Our target is a bacterial protein containing a UBP-type domain, and the sequence we have may be just one domain of it. The site we are looking at combines strands and loops, with aromatic side chains lying among lysines and arginines.

Here is the target: MEDKNTYCEHLAGDQFKTTRTKVCEECVKTGSTWNHLRLCQTCGTVLCCNASPNRHAQKHFEATGHPVVTSILPKPWSKFAWCYVDKVKRLLKQSNNSNINKPKKENL

And here is our starting binder, a nanobody: QVQLVETGGGLVQPGGSLRLSCTASGYIDEFTVMNWVRQAPGKGLEWLSGIFAHDGDTYYVDSVKGRFTISRDNAKNTLYLQMNSLQPDDTAVYFCARGELTDDGEYRIAYWGQGTQVTVSS

A model of the two together, with the target as the first chain:
Amino acid sequence: MEDKNTYCEHLAGDQFKTTRTKVCEECVKTGSTWNHLRLCQTCGTVLCCNASPNRHAQKHFEATGHPVVTSILPKPWSKFAWCYVDKVKRLLKQSNNSNINKPKKENL
Amino acid sequence: QVQLVETGGGLVQPGGSLRLSCTASGYIDEFTVMNWVRQAPGKGLEWLSGIFAHDGDTYYVDSVKGRFTISRDNAKNTLYLQMNSLQPDDTAVYFCARGELTDDGEYRIAYWGQGTQVTVSS
Repeated sequence: MEDKNTYCEHLAGDQFKTTRTKVCEECVKTGSTWNHLRLCQTCGTVLCCNASPNRHAQKHFEATGHPVVTSILPKPWSKFAWCYVDKVKRLLKQSNNSNINKPKKENL
Repeated sequence: QVQLVETGGGLVQPGGSLRLSCTASGYIDEFTVMNWVRQAPGKGLEWLSGIFAHDGDTYYVDSVKGRFTISRDNAKNTLYLQMNSLQPDDTAVYFCARGELTDDGEYRIAYWGQGTQVTVSS
């Protein structure tokens, strides 16, 4: 169990929670703003990122020990998971490689 | 040092088409998202489209779906935006923008191009 920097059990699976929530659930209590949103993979709470003024996802980890968040909004940025315990990131696997109108030159 | 240079803007009639290009310098890793963002006169920035470097997945704001197509040419390190069925409210400065995932688990737009003007008018 000493190799947590090269292997992270918290990120090992492909089954991640999803949500329809589009706000930081803590920021809305005070009328605060956020930049990007994270989804706690333990309890499903949606919280703001470390680039946001309040850093609620980081604070949530510090309070609960819940190890993993996924990026959920904005959509172009919703491709990764982060483990606070092991300090590693992983790309989320996607089911397709959709390029709706890929030019023929992309074979180069 | 990352530089982004947009080209391909101009004046076009309603219903017309343009293809914007953005040539990028510097290494693009699998966590990178390349984006098109525009700013219409008197308005704020509007994100339009993104393409994820790892898997090539594309994303669009609803107002441009079916009309705009983002793509990349990896050999030329060039990002494209094909814009069809242009209308006067597409008039804006269009920016190429590079997003990176930092080592603390945060995405940020780290680099912006200078922008290229698109004007849709009779």

Numbering runs sequentially along each chain, with no antibody scheme. Every structure and outcome here is computed, and none has been confirmed by experiment. Each mutant is made from the best design so far, which I call the working design, and compared with it. The starting binder cannot be placed reliably on the target, so we begin without knowing what its residues touch.

We open with V33I+F52D, which enlarges a valine in CDR1 and trades an aromatic ring in CDR2 for an acid. The predicted effect is that binding gets weaker. This mutant cannot be placed either, so no contacts explain the loss, and we keep the start.

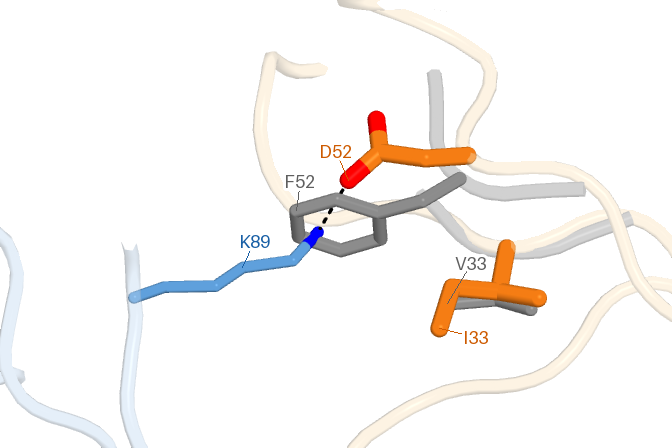
V33I+F52D near target Lys89, with old side chains in gray, new ones in orange and the target's residues in blue. Throughout, dashed lines are the polar contacts of just the one model drawn; the text counts only contacts that most of the models share.

Next, V33F+L101Y puts aromatic rings into CDR1 and CDR3. As modeled, the pair appears to impair binding. The placement stays uncertain, and we cannot say which ring is responsible.

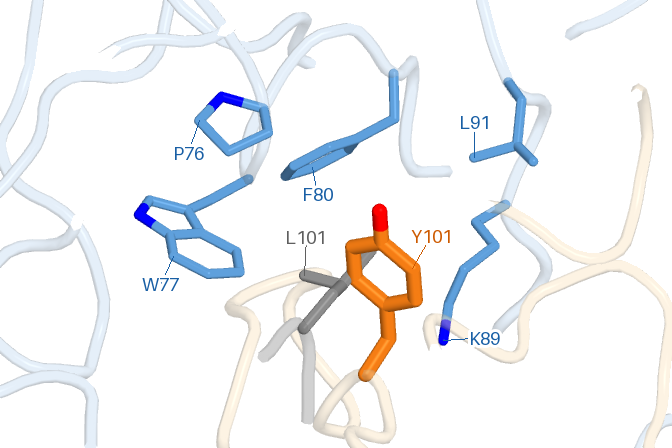
L101Y with target Pro76, Trp77, Phe80, Lys89 and Leu91.

T58V+D104V replaces two polar residues, in CDR2 and CDR3, with valines. With these in place, the binder is expected to bind about the same. Val58 grazes target Ile100, and Val104 grazes target Asn50 and Trp82, perhaps burying too little surface to matter. Neither edit is kept.

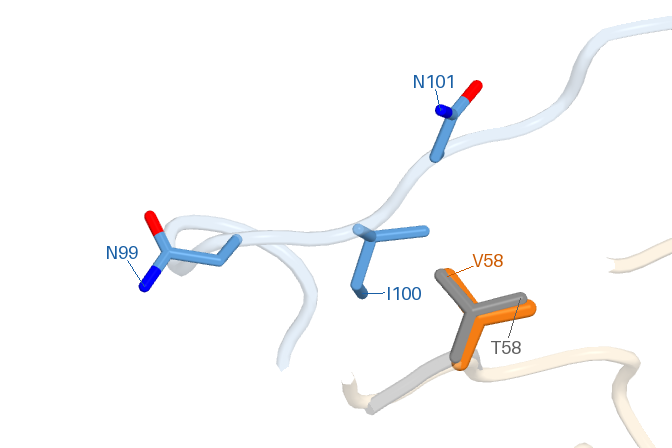
T58V beside target Asn99, Ile100 and Asn101.

D55N removes a charge from CDR2 while preserving the side chain's shape. The prediction marks it as affinity-reducing. With no dependable structure to explain that, we simply keep Asp55.

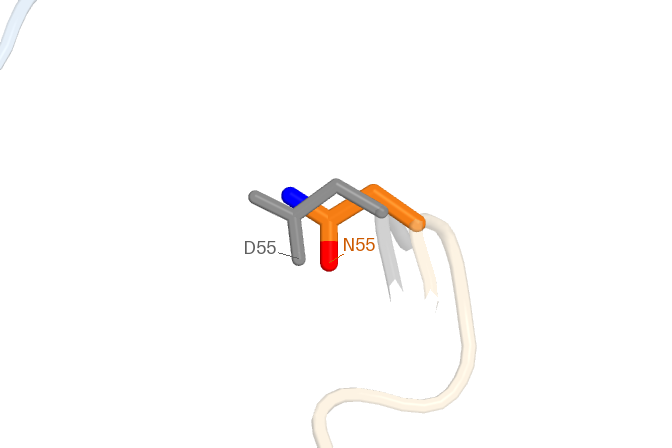
D55N, with no target residue close enough to be drawn.

Now take F52N, which swaps the CDR2 phenylalanine for a small, neutral amide. This variant's affinity is estimated to be higher than that of the working design. The binder now has a credible placement, in which Asn52 hydrogen-bonds to target Ser78, so a polar partner seems to suit this spot better than a bulky ring. Aspartate here came paired with V33I, which prevents a clean comparison of acid and amide. We carry F52N forward.

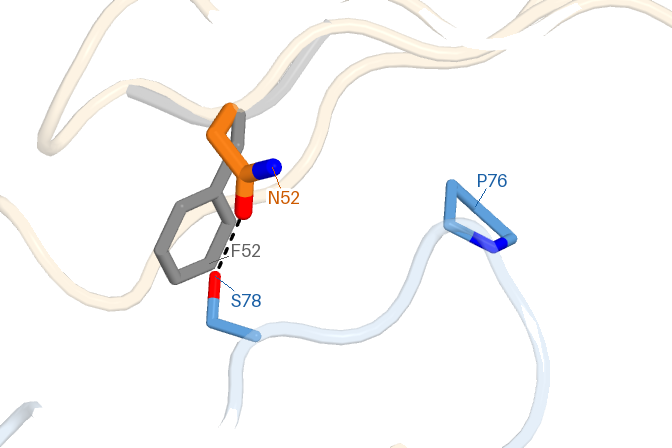
F52N beside target Pro76 and Ser78.

On that background comes V33I alone. The binder's Val33 rests against target Pro76 and Trp77. After the edit, predicted binding deteriorates, and the placement becomes uncertain again. Isoleucine is only one carbon larger, which suggests a closely fitted spot. Valine stays.

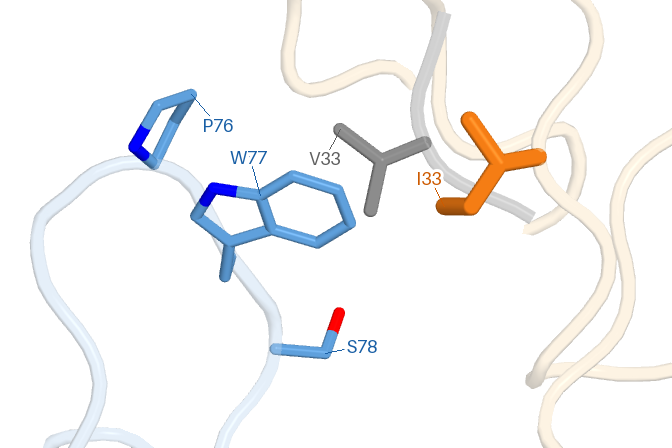
V33I with target Pro76, Trp77 and Ser78.

G56A+D103F changes a CDR2 glycine with no consistent target contact and a CDR3 aspartate that just brushes target Trp82. The computed effect is that binding gets neither stronger nor weaker. The binder shifts, yet Phe103 also only brushes that tryptophan, so the added ring probably finds little to cover. We leave both edits behind.

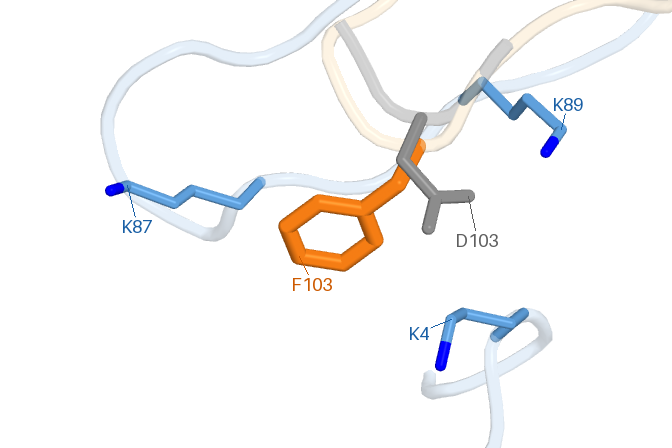
D103F with target Lys4, Lys87 and Lys89.

V33F+D103W puts large rings in place of Val33, which lies against target Pro76 and Trp77, and Asp103, at the edge of target Trp82. In the model, this appears to impair binding severely, and no reliable placement remains. Crowding at position 33 would fit the isoleucine result, although the new tryptophan may share the blame.

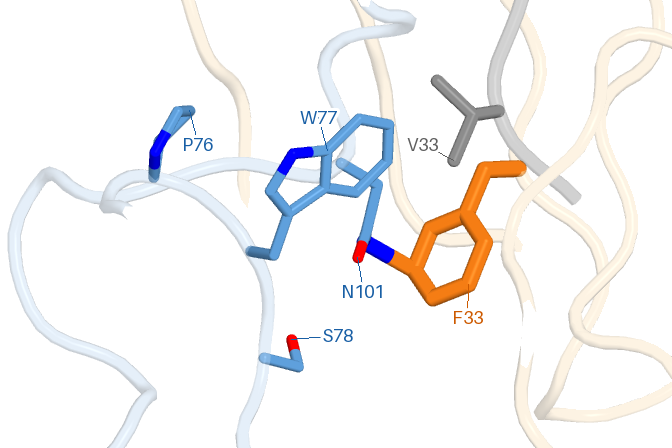
V33F with target Pro76, Trp77, Ser78 and Asn101.

F31Q changes a CDR1 ring that lies across target Lys89, Arg90 and Leu91. With glutamine there, the binder is expected to bind worse, and its position is no longer clear. Lysine and arginine have long hydrocarbon stems, and together with the leucine they probably offer a surface better suited to a ring than to an amide. We keep Phe31.

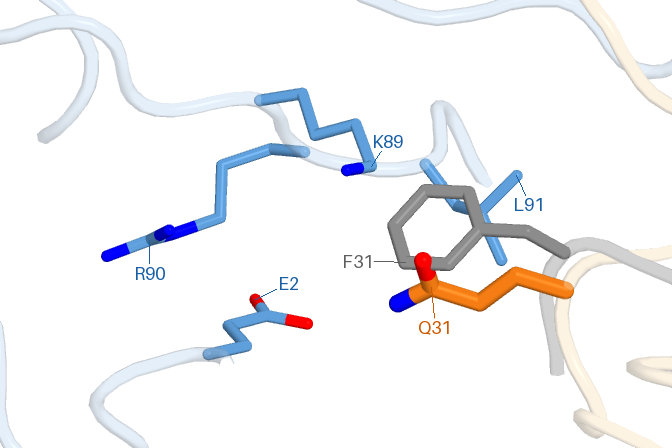
F31Q with target Glu2, Lys89, Arg90 and Leu91.

G99A+G105P replaces two CDR3 glycines. Gly99 makes only glancing contact with target Trp77, while Gly105 has a backbone hydrogen bond to target Arg38. The prediction here is strongly affinity-enhancing. Ala99 now packs against that tryptophan, and Pro105 keeps the hydrogen bond while settling onto target Phe80 and Trp82. The binder shifts, and target Lys89 gains backbone hydrogen bonds with binder Leu101 and Thr102, plus a salt bridge with binder Asp103. Both edits add nonpolar surface and restrict a flexible backbone, which may explain the gain, though we cannot divide the credit. Both join the working design.

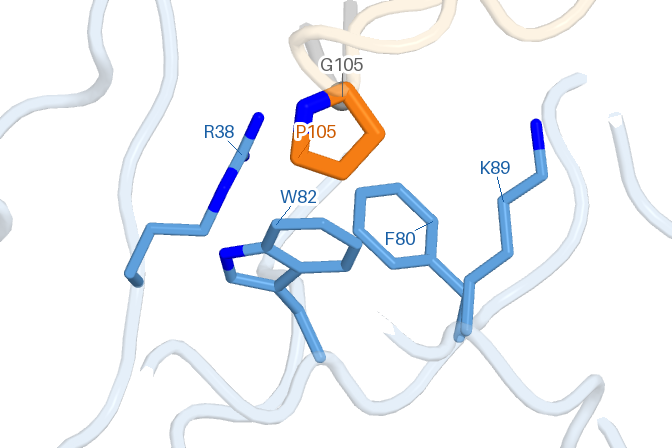
G105P with target Arg38, Phe80, Trp82 and Lys89.

Next door, E106P introduces another proline. Binder Glu106 forms a salt bridge with target Arg38, and both packs against and hydrogen-bonds to target His36. The estimated affinity is far lower than the working design's, and the mutant has no trustworthy placement. Proline cannot supply the charge and may also distort the loop, so the glutamate stays.

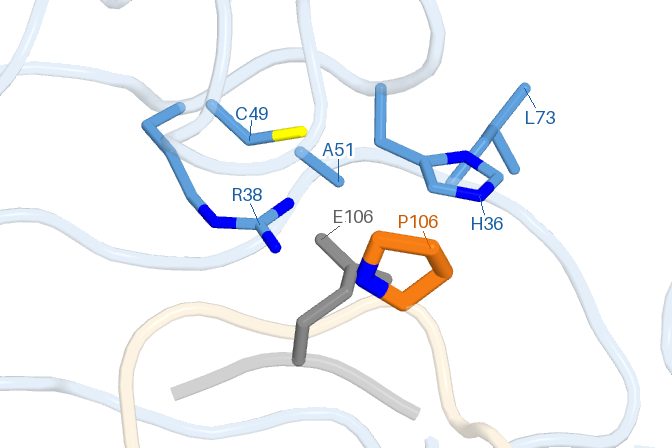
E106P with target His36, Arg38, Cys49, Ala51 and Leu73.

L101K alters a CDR3 leucine that sits against target Phe80 and Lys89, with a backbone hydrogen bond to the latter. Predicted binding deteriorates sharply. We cannot place the new lysine, but it would presumably bring a positive charge up to the target's own while giving up hydrophobic packing. We keep the leucine.

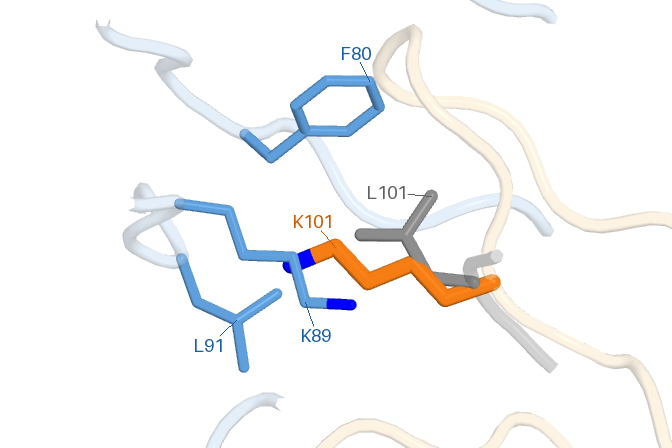
L101K with target Phe80, Lys89 and Leu91.

D29E+D55G edits two aspartates. Asp29 in CDR1 has no regular partner on the target, and Asp55 in CDR2 forms a salt bridge with target Lys93. The predicted effect is that binding gets much weaker, with no dependable placement. Losing the bridge is a plausible cause, in keeping with D55N, but a looser backbone or the longer Glu29 could contribute. Both aspartates stay.

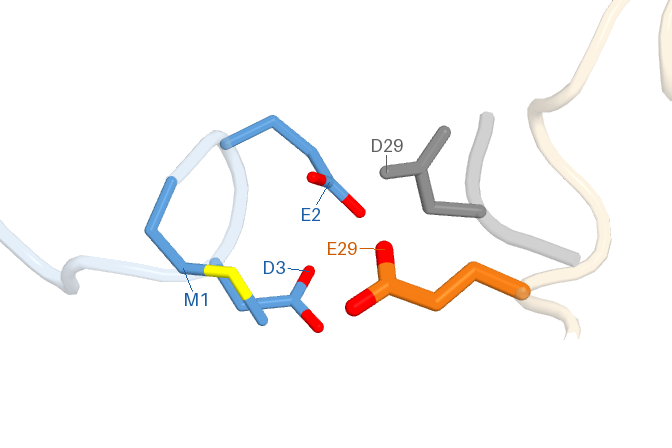
D29E near target Met1, Glu2 and Asp3.

In I28A+Y59W, the CDR1 isoleucine has no consistent target contact, while the CDR2 tyrosine leans on target Lys75, Pro76 and Asn97. As modeled, the pair appears to enhance binding. Ala28 likewise has no regular partner, and Trp59 lies against target Pro76 and Leu108. As the binder shifts, its Glu30 gains a backbone hydrogen bond to target Ser78, and its Phe31 reaches target Ser78 and Phe80. In exchange, binder Leu101 and Thr102 lose their backbone bonds to target Lys89, and binder Tyr107 stops packing against target Ser78. The broader ring may favor this seating, but neither edit is tested alone. We carry both forward.

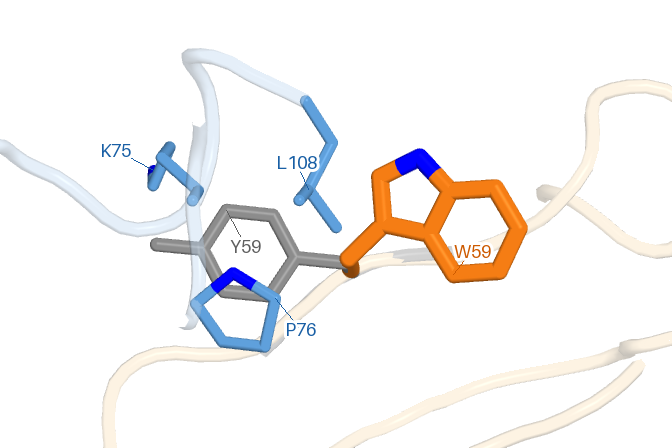
Y59W with target Lys75, Pro76 and Leu108.

V33I+P105I puts isoleucine at two packing positions, replacing Val33 against target Pro76 and Trp77, and Pro105 against target Phe80 and Trp82. With these in place, the binder is expected to bind far worse. Both isoleucines keep those partners, but the binder moves. Despite some new packing elsewhere, its Glu30 and Phe31 lose their contacts with target Ser78, and its Asn52 loses a hydrogen bond to the backbone of target Pro76. The extra bulk may be pushing other residues out of register, and we keep neither edit.

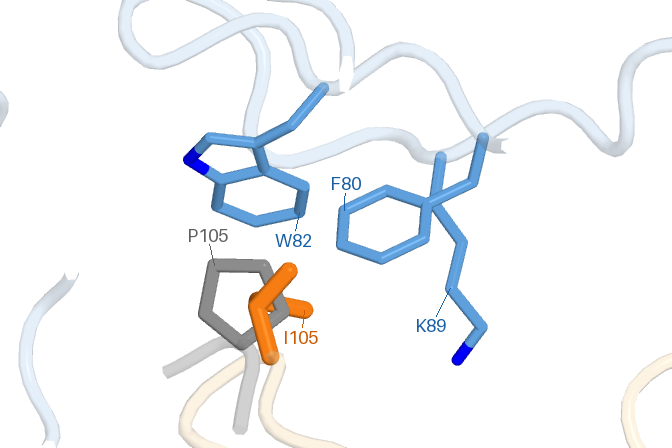
P105I with target Phe80, Trp82 and Lys89.

P105T changes only the proline, with its aromatic packing and its backbone hydrogen bond to target Arg38. The prediction is strongly affinity-reducing. Thr105 retains all of those contacts, so they do not explain the loss. The binder shifts, gaining some packing, but its Val33 leaves target Pro76, and its Glu30 and Phe31 again lose target Ser78. My inference is that proline holds CDR3 in a shape that helps seat the other loops, and it stays.

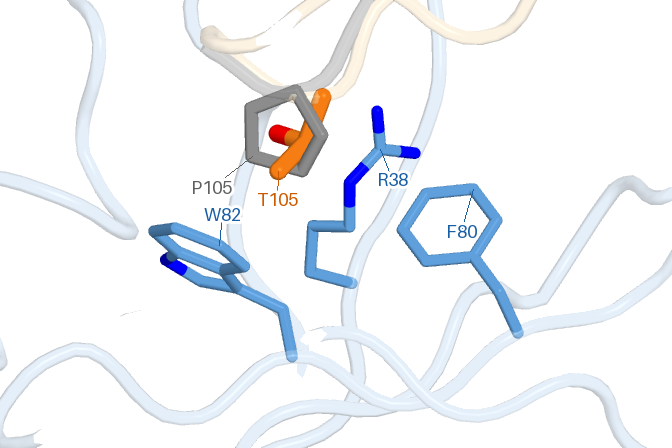
P105T with target Arg38, Phe80 and Trp82.

We return to F31Q, now that Phe31 touches target Ser78, Phe80, Lys89 and Leu91. This variant's affinity is estimated to be lower than the working design's. Of those partners, Gln31 keeps only Leu91. Binder Thr102 regains its backbone bond to target Lys89, but binder Glu30 and Asp104 lose theirs to target Ser78 and Asn50, respectively. The ring seems to span a patch that glutamine cannot, so it remains.

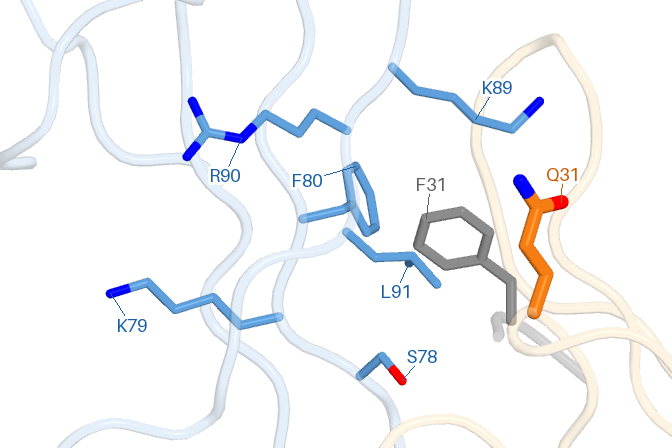
F31Q with target Ser78, Lys79, Phe80, Lys89, Arg90 and Leu91.

The best design overall therefore carries I28A+F52N+Y59W+G99A+G105P. It is predicted to bind far better than the start, and its interface is modeled with confidence.

Here is its sequence: QVQLVETGGGLVQPGGSLRLSCTASGYADEFTVMNWVRQAPGKGLEWLSGINAHDGDTWYVDSVKGRFTISRDNAKNTLYLQMNSLQPDDTAVYFCARAELTDDPEYRIAYWGQGTQVTVSS

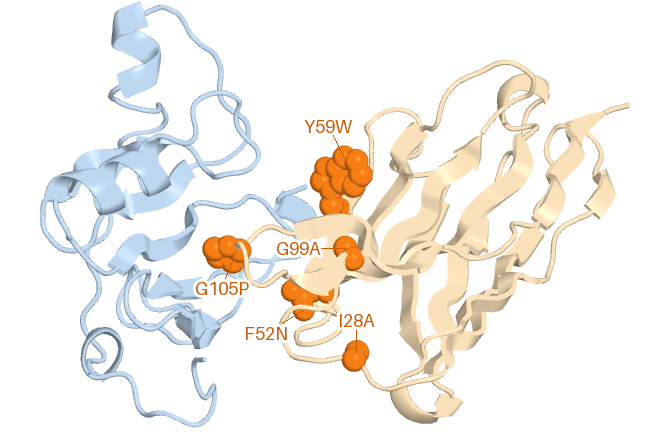
The whole final complex, with the target in pale blue, the binder in pale orange and the side chains that differ from the start as orange spheres.

So what does this target want? Along its loop from Lys75 to Ser78, the predictions favor closely fitted binder side chains: a compact valine at 33, an asparagine at 52 to make hydrogen bonds, and an acid at 57 to meet the lysine. Tryptophan at 59 and alanine at 99 also pack there, though each arrived with a second edit.

Around target Phe80, Trp82, Lys89 and Leu91, they favor nonpolar cover from the binder: an aromatic ring at 31, leucine at 101 and proline at 105, with Tyr107 reaching across to target Leu73 and Trp77. They also favor keeping the binder's Glu106, which pairs with target Arg38, and its Asp55, although that residue has no contact in the final interface. Binder Asp103 adds a salt bridge to target Lys89.

The predictions argue against extra bulk at binder position 33, glutamine at 31, lysine at 101, proline at 106, and branched replacements for the proline at 105. Against this target, a side chain can keep all its own contacts and still lower predicted binding, so judge each edit by how the whole binder sits.